Interviewer: The target is a putative Nudix/MutT family protein: MYDRAGTGLVVITRAIEPAKGTVALPGGFVDHAEDWRHAVVRELREETGIDAESRDVRLADALSSPDGHLLLFGVLPTRPAAELPSSVPTDETDGRHILREPARLGFPLHTLAVRAWFEGRYQ

The starting nanobody, numbered sequentially along its chain, is: EVQLVESGGGVVQPGGSLRLSCVASRIDISEDQMAWYRQTPGNQRDWLATIIGRSSTFYADSVKGRFTVSRDNAKNTVYLQMNSLRPEDTALYYCRDGDYDYWGQGTLVTVSS

A model of the two together, with the target as the first chain:
Amino acid sequence: MYDRAGTGLVVITRAIEPAKGTVALPGGFVDHAEDWRHAVVRELREETGIDAESRDVRLADALSSPDGHLLLFGVLPTRPAAELPSSVPTDETDGRHILREPARLGFPLHTLAVRAWFEGRYQ
Amino acid sequence: EVQLVESGGGVVQPGGSLRLSCVASRIDISEDQMAWYRQTPGNQRDWLATIIGRSSTFYADSVKGRFTVSRDNAKNTVYLQMNSLRPEDTALYYCRDGDYDYWGQGTLVTVSS
């Protein structure tokens, strides 16, 4: 997302465990028989209201968690912040925001991905 | 033991202002996600505001434009400036360190005419 203040990442405040109440990247598990790009777009829509096409998702990184999960980080094309729909809290999120600086997020691997993005490593 | 201690609550008339403070001890909060919540009797705690990074702040719609969260890392303290207070802002206000899930004991704010 971008505007007159510059480019940023869409983030959410979590309303559920784990890491309830912290800021995190949008996301979730890939459903049974679901393509991972479709899961990215579905979770983005559910948590932020933003519509996107699964074919536009690029793989930015793949990171292993200490507990054995594989996290896939997808990036979508940058869009004007003025195109964002109204934010409404959900059962799983208390808010949707634009983060314009690296910061420590509720999950360590999200922190690494955000730092890498701001360093230009996912261009 | 780690403590977060809120202060600055009190009784104020509608339209008034208060500044809440949250002082941390035995933990350095300078890089942590710090947040303010409030609670009325019989209800869950409501998220109000979060500060992360150097200067990134986020607000619930109910307080946006009226409340400002800030921190002073030299004092290991987070603030909530509350302006244009309304009777529905009456609640027990909590400070939280989201990185470690520490909570303060709360400070009471009463807004009444």
């Amino acid at each position: 997302m971008y505007d007159r203040a510059g480019t940023g990442l869409v983030v959410i405040t979590r309303a559920i465990e784990p890491a309830k109440g912290t800021v995190a990247l949008p996301g979730g598990f890939v459903d049974h028989a679901e393509d991972w790009r479709h899961a990215v777009v579905r979770e983005l829509r559910e948590e932020t209201g933003i519509d996107a096409e699964s074919r536009d998702v690029r793989l930015a990184d793949a990171l292993s968690s200490p507990d054995g999960h594989l996290l896939l980080f997808g990036v979508l094309p940058t869009r004007p912040a003025a195109e964002l729909p109204s934010s409404v809290p959900t059962d799983e999120t208390d808010g949707r925001h634009i983060l314009r600086e690296p910061a420590r997020l509720g999950f360590p691997l999200h922190t690494l991905a955000v730092r890498a993005w701001f360093e230009g490593r996912y261009q | 033991e780690v403590q977060l201690v809120e202060s600055g609550g009190g009784v104020v008339q509608p339209g008034g202002s208060l500044r809440l403070s949250c002082v941390a001890s035995r933990i350095d909060i300078s890089e942590d996600q710090m947040a303010w919540y409030r609670q009325t009797p019989g209800n869950q705690r409501d998220w109000l505001a979060t500060i992360i990074g150097r200067s990134s702040t986020f607000y619930a719609d109910s307080v946006k434009g009226r409340f400002t969260v800030s921190r002073d890392n030299a004092k290991n303290t987070v603030y909530l400036q509350m302006n244009s207070l309304r009777p529905e802002d009456t609640a027990l206000y909590y400070c939280r360190d989201g990185d470690y899930d520490y909570w303060g004991q709360g400070t009471l704010v009463t807004v009444s005419s």

Designer: Every structure and binding effect here is predicted by computation, not measured in a laboratory.

Interviewer: How does the binder mutation D99N, in CDR3, rank against the starting design?

Designer: Above it in the predictions, so it becomes the parent sequence for further mutations. D99 forms a salt bridge with target R104. N99 instead rests against R104 and hydrogen-bonds to the target's L105 backbone, while binder Y100 gains packing and a hydrogen bond with R104. Together these seem to outweigh the lost charge pair.

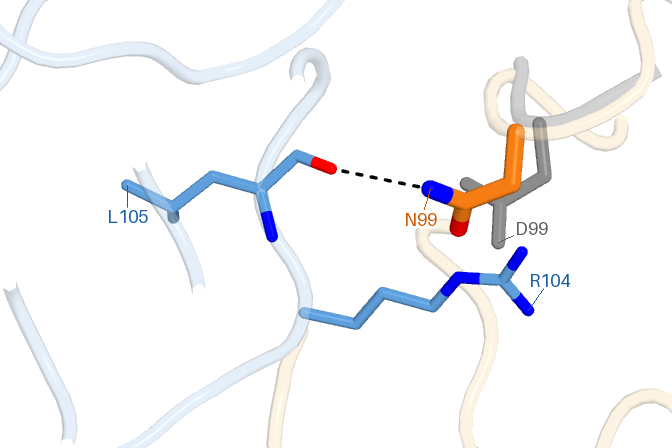
D99N beside target R104 and L105, with the old side chain gray, the new one orange and target residues blue. Dashes in these pictures mark polar contacts in a single prediction; the description keeps to bonds found in a majority of the models.

Interviewer: Does N99R then make a stronger or weaker binder?

Designer: Much weaker, by prediction. No reliable bound arrangement emerges. Arginine may be too long to replace asparagine's backbone bond, and it brings positive charge near target R104.

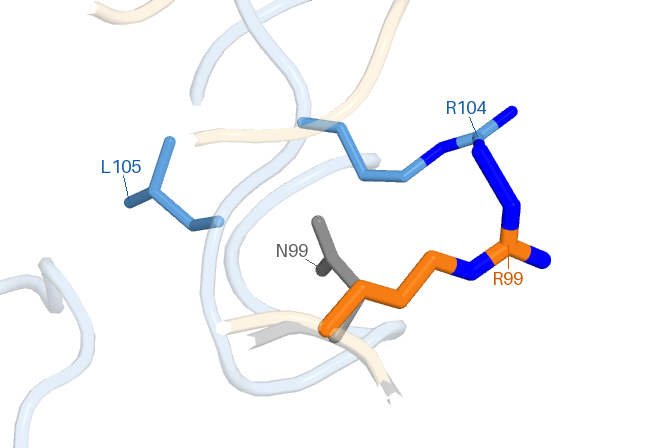
N99R with target R104 and L105.

Interviewer: Will Q33Y, in CDR1, let the binder engage more strongly?

Designer: No, far less strongly in the model. Q33 lies against target T22, V23 and L105 and hydrogen-bonds to the V23 and R104 backbones. The tyrosine design has no convincing placement, suggesting that a ring cannot fit there.

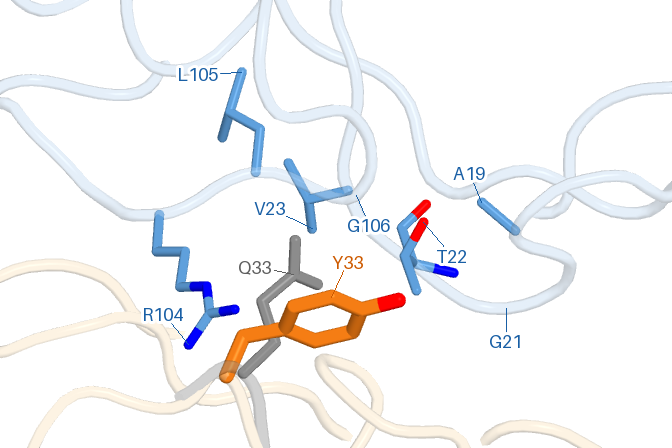
Q33Y laid onto the earlier design's pose, near target T22, V23, R104 and L105.

Interviewer: Does G53M, in CDR2, leave binding unaffected?

Designer: No, predicted binding drops sharply. G53 only grazes target E101, P102 and A103, and with methionine the complex is uncertain. The loop may need glycine's small size or backbone freedom.

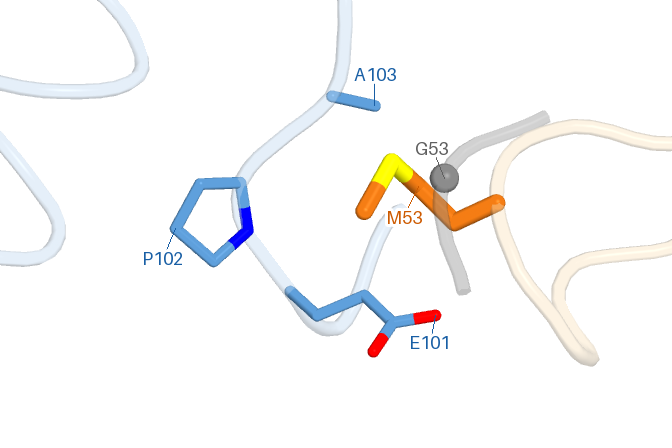
G53M with target E101, P102 and A103.

Interviewer: Where does A35P/D101G, spanning CDR1 and CDR3, rank?

Designer: Above the parent sequence in predicted binding, and both mutations carry forward. Neither original residue touches the target steadily. P35 now brushes target G21, while G101 still has no lasting contact. Binder W47 gains packing against target D94, and binder S56 loses its packing against target E101. These shifts don't clearly explain the gain, and neither mutation can be credited alone.

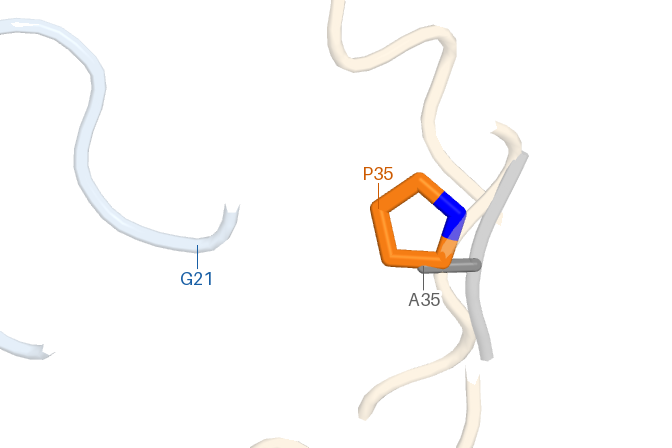
A35P with target G21.

Interviewer: Would you call G53S stronger or weaker?

Designer: Weaker, as modelled. Serine hydrogen-bonds to target E101, but binder R54 and S55 lose their backbone bonds to it. New contacts from binder P35 and Y37 to target K20 and G21 apparently don't compensate. Even a small side chain seems to disturb this loop.

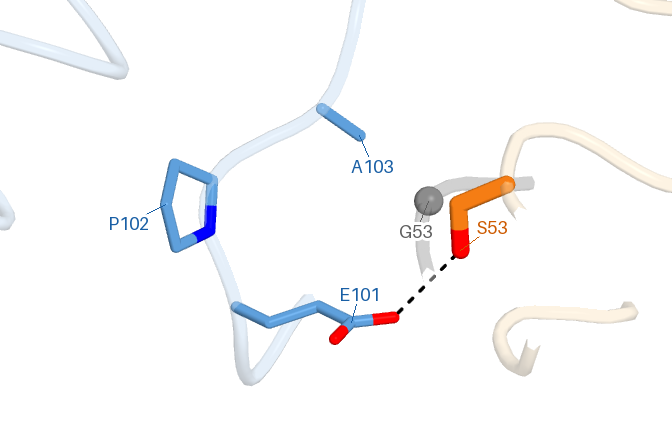
G53S with target E101, P102 and A103.

Interviewer: Will N99D strengthen engagement?

Designer: No, it is expected to weaken it. The salt bridge to target R104 returns, at the cost of the L105 backbone bond and binder Y100's contacts with R104. An opposite charge is not automatically the best partner.

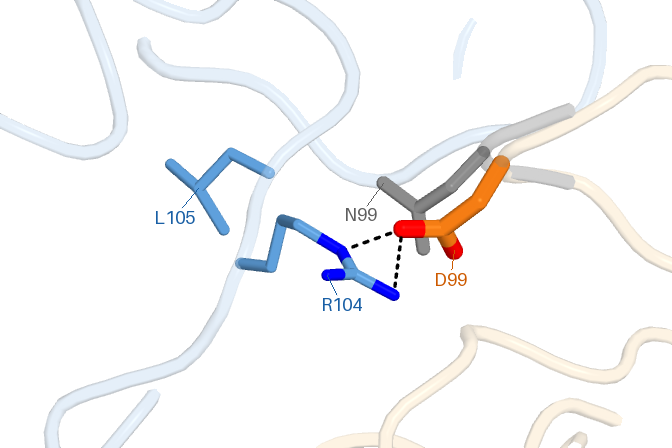
N99D with target R104 and L105.

Interviewer: Is binding unchanged by G98S, in CDR3?

Designer: No, computed binding falls steeply. Glycine skims target T22, and serine sits more firmly against it. That doesn't explain the loss, though the loop may need a shape that glycine adopts more easily.

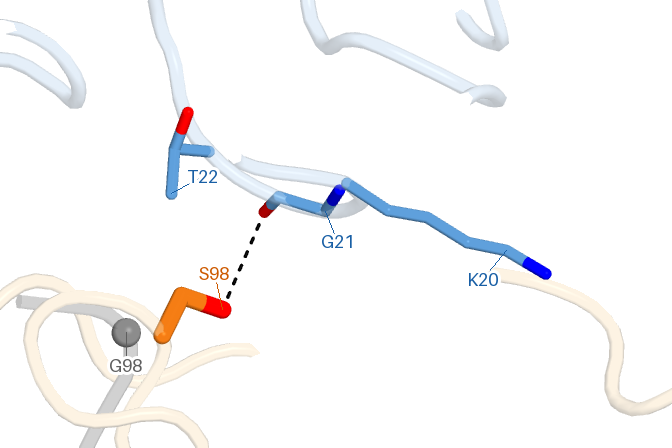
G98S with target K20, G21 and T22.

Interviewer: How does F58L, in CDR2, compare with the parent sequence?

Designer: It is predicted to rank far below. F58 covers target V11, V23, H97, I98 and L99, a mostly hydrophobic patch. Leucine keeps only H97, and a new hydrogen bond from binder S55 to target E101 seems a poor exchange.

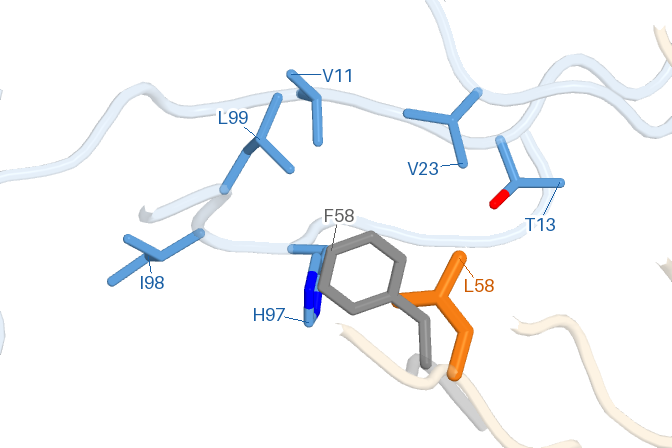
F58L with target V11, V23, H97, I98 and L99.

Interviewer: On the current parent sequence, is Q33Y stronger or weaker?

Designer: Again much weaker in the prediction. Glutamine still touches target T22 and V23 and bonds to the V23 and R104 backbones, whereas tyrosine yields no dependable complex. A35P/D101G apparently makes no room for it.

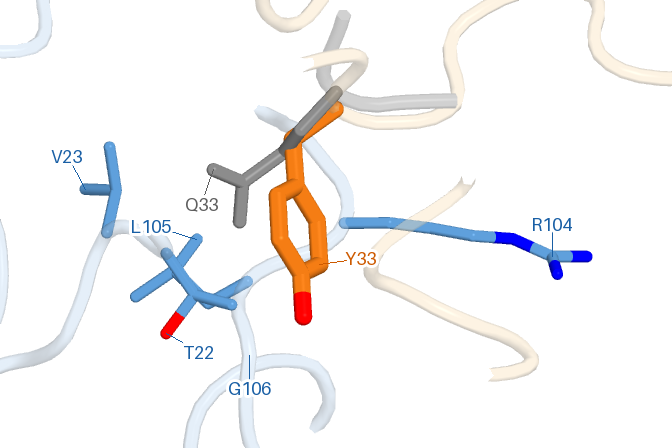
Q33Y with target T22, V23 and R104.

Interviewer: Does S56Y, in CDR2, tighten the binder's hold?

Designer: No, the modelled hold is far looser. S56 hydrogen-bonds to target E101 through its backbone and side chain. The tyrosine design cannot be placed reliably, perhaps because its hydroxyl sits too far out to serve that carboxylate.

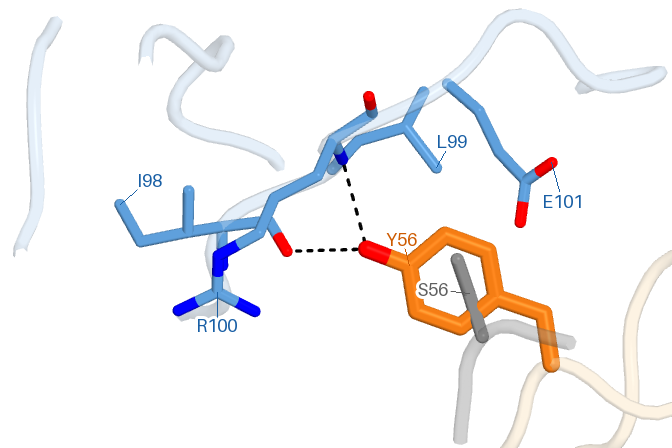
S56Y with target I98, L99, R100 and E101.

Interviewer: Would D32T/I52H, in CDR1 and CDR2, leave binding as it is?

Designer: No, a large drop is predicted, with no trustworthy bound structure. Threonine removes the charge behind D32's salt bridge to target R104, and histidine puts a polar ring where I52 meets target V23 and A103. Either or both could be responsible.

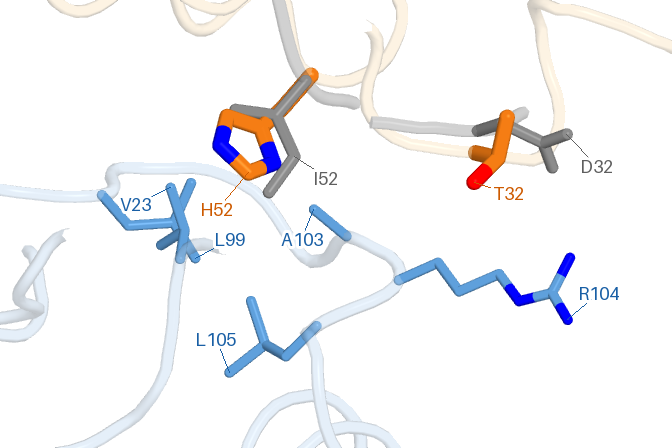
D32T/I52H laid onto the earlier design's pose, near target V23, L99, A103 and R104.

Interviewer: Where would you place I52E/Y100E?

Designer: Far below the parent sequence in predicted binding, with its position on the target unresolved. E52 would bring charge against nonpolar target V23 and A103. E100 might pair with target R104, but gives up the tyrosine that packs and hydrogen-bonds there. Their effects can't be separated.

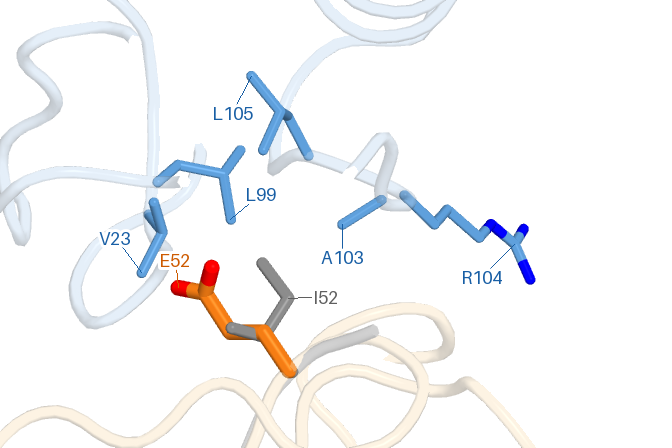
I52E laid onto the earlier design's pose, near target V23, L99 and A103.

Interviewer: Is the F58P design a stronger or weaker binder?

Designer: Weaker, the model says. Of the ring's target contacts, proline retains only H97. Binder W47 also loses target H97, I52 loses target A103, and S56 loses its backbone bond to target E101. That appears to outweigh gains by binder P35 and Y37 around target K20 and G21.

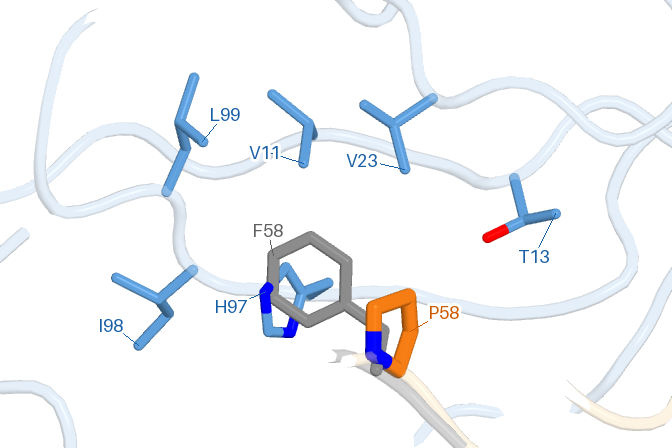
F58P with target V11, V23, H97, I98 and L99.

Interviewer: Will P35N/R54K engage the target more strongly?

Designer: No, far less strongly by prediction. Position 35 still brushes target G21, and position 54 keeps its backbone bond to target E101. The contacts don't reveal the cause or which mutation matters.

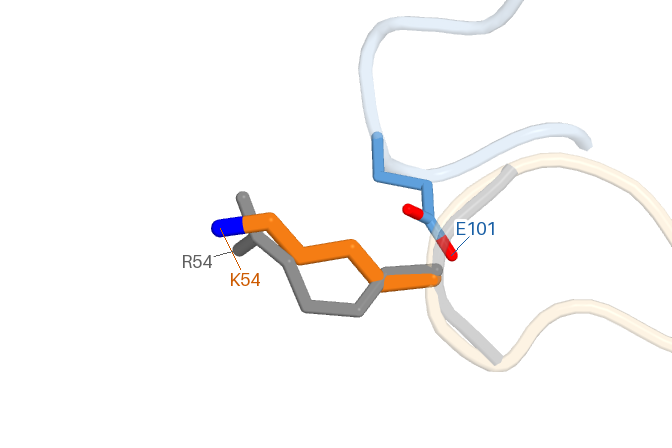
R54K with target E101.

Interviewer: Is it true that I52Q leaves binding unaffected?

Designer: No, expected binding drops greatly, and no credible complex forms. With I52 changed alone, this suggests that its target neighbors V23 and A103 want a hydrophobic partner, consistent with the histidine and glutamate designs.

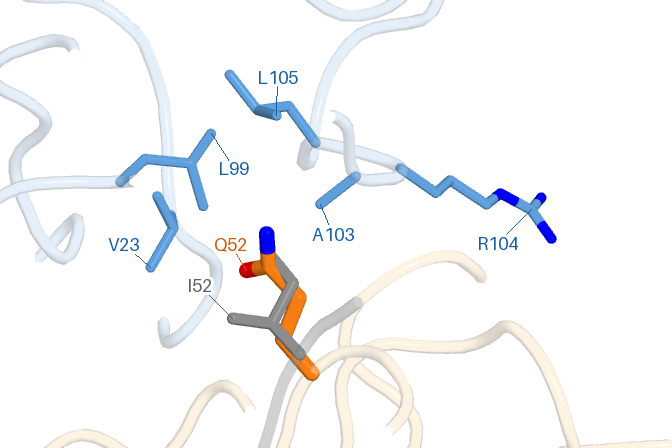
I52Q with target V23, L99 and A103.

Interviewer: How should F58M be ranked?

Designer: Below the parent sequence, as computed. Methionine reaches target V23 and H97 but loses V11, I98 and L99. Like leucine and proline, it is nonpolar, so the broad aromatic shape probably matters too.

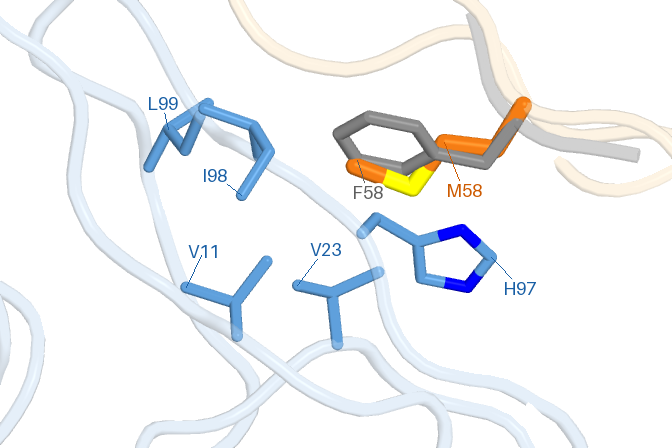
F58M with target V11, V23, H97, I98 and L99.

Interviewer: Does Q33N give a stronger or weaker binder?

Designer: A much stronger one in the predictions, and it becomes the parent sequence. Asparagine keeps the packing against target T22 and the bonds to the V23 and R104 backbones, but no longer packs against V23. Binder P35, Y37 and I52 now settle against target G21, K20 and L99 respectively, while F58 loses target V11. The shorter amide may let the surfaces draw closer, which would also fit tyrosine's poor showing.

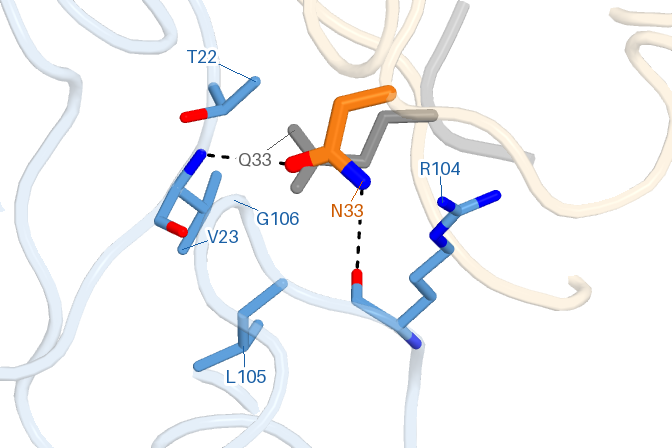
Q33N with target T22, V23 and R104.

Interviewer: Will N99F let it bind more strongly?

Designer: No, less strongly, as modelled. The ring lies across target R104, L105 and G106 but cannot make the L105 backbone bond. Binder D32 loses its salt bridge and Y100 its hydrogen bond to target R104, while binder R96 replaces Y37 against target K20. Extra packing seems unable to repay those polar contacts.

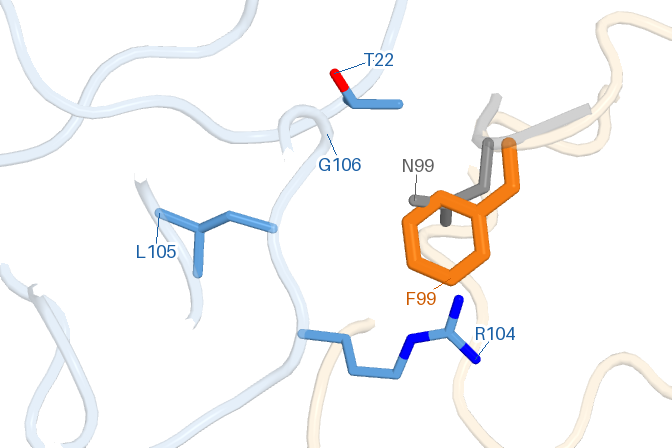
N99F with target T22, R104, L105 and G106.

Interviewer: Which design is best overall?

Designer: Q33N/A35P/D99N/D101G, predicted to bind far better than the start, with a confidently modelled interface: EVQLVESGGGVVQPGGSLRLSCVASRIDISEDNMPWYRQTPGNQRDWLATIIGRSSTFYADSVKGRFTVSRDNAKNTVYLQMNSLRPEDTALYYCRDGNYGYWGQGTLVTVSS

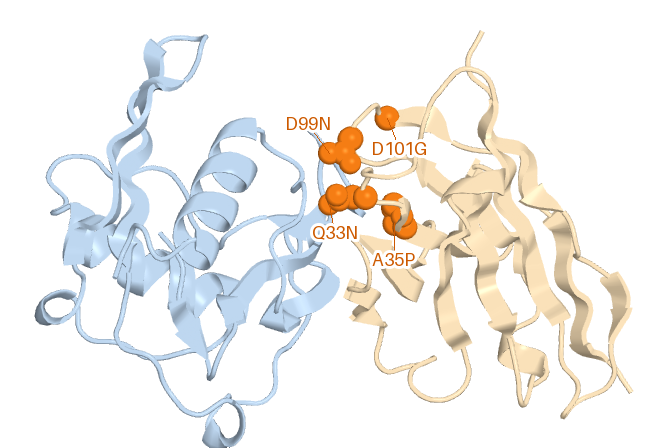
The final complex, with the target pale blue, the binder pale orange and side chains that differ from the start as orange spheres.

Interviewer: What does this target want from a binder?

Designer: The predictions favor short, neutral amides at binder positions 33 and 99, bonding to the target backbone at V23, R104 and L105. Acidic D32 and aromatic Y100 on the binder hold the side chain of target R104.

They also favor hydrophobic I52 and aromatic F58 over the target patch around V23 and L99, with framework W47 against target T13, D94 and H97. Binder residues 54 to 56 offer backbone hydrogen bonds to target E101, with glycine preferred at 53 and a small hydroxyl at 56. Binder P35, Y37 and R96 meet target E17, K20 and G21, though P35 and G101 are supported only as a pair.

They argue against bulk at binder positions 33 and 56, polar residues at 52, losing the ring at 58, charge or a ring at 99, and replacing glycine at 53 or 98.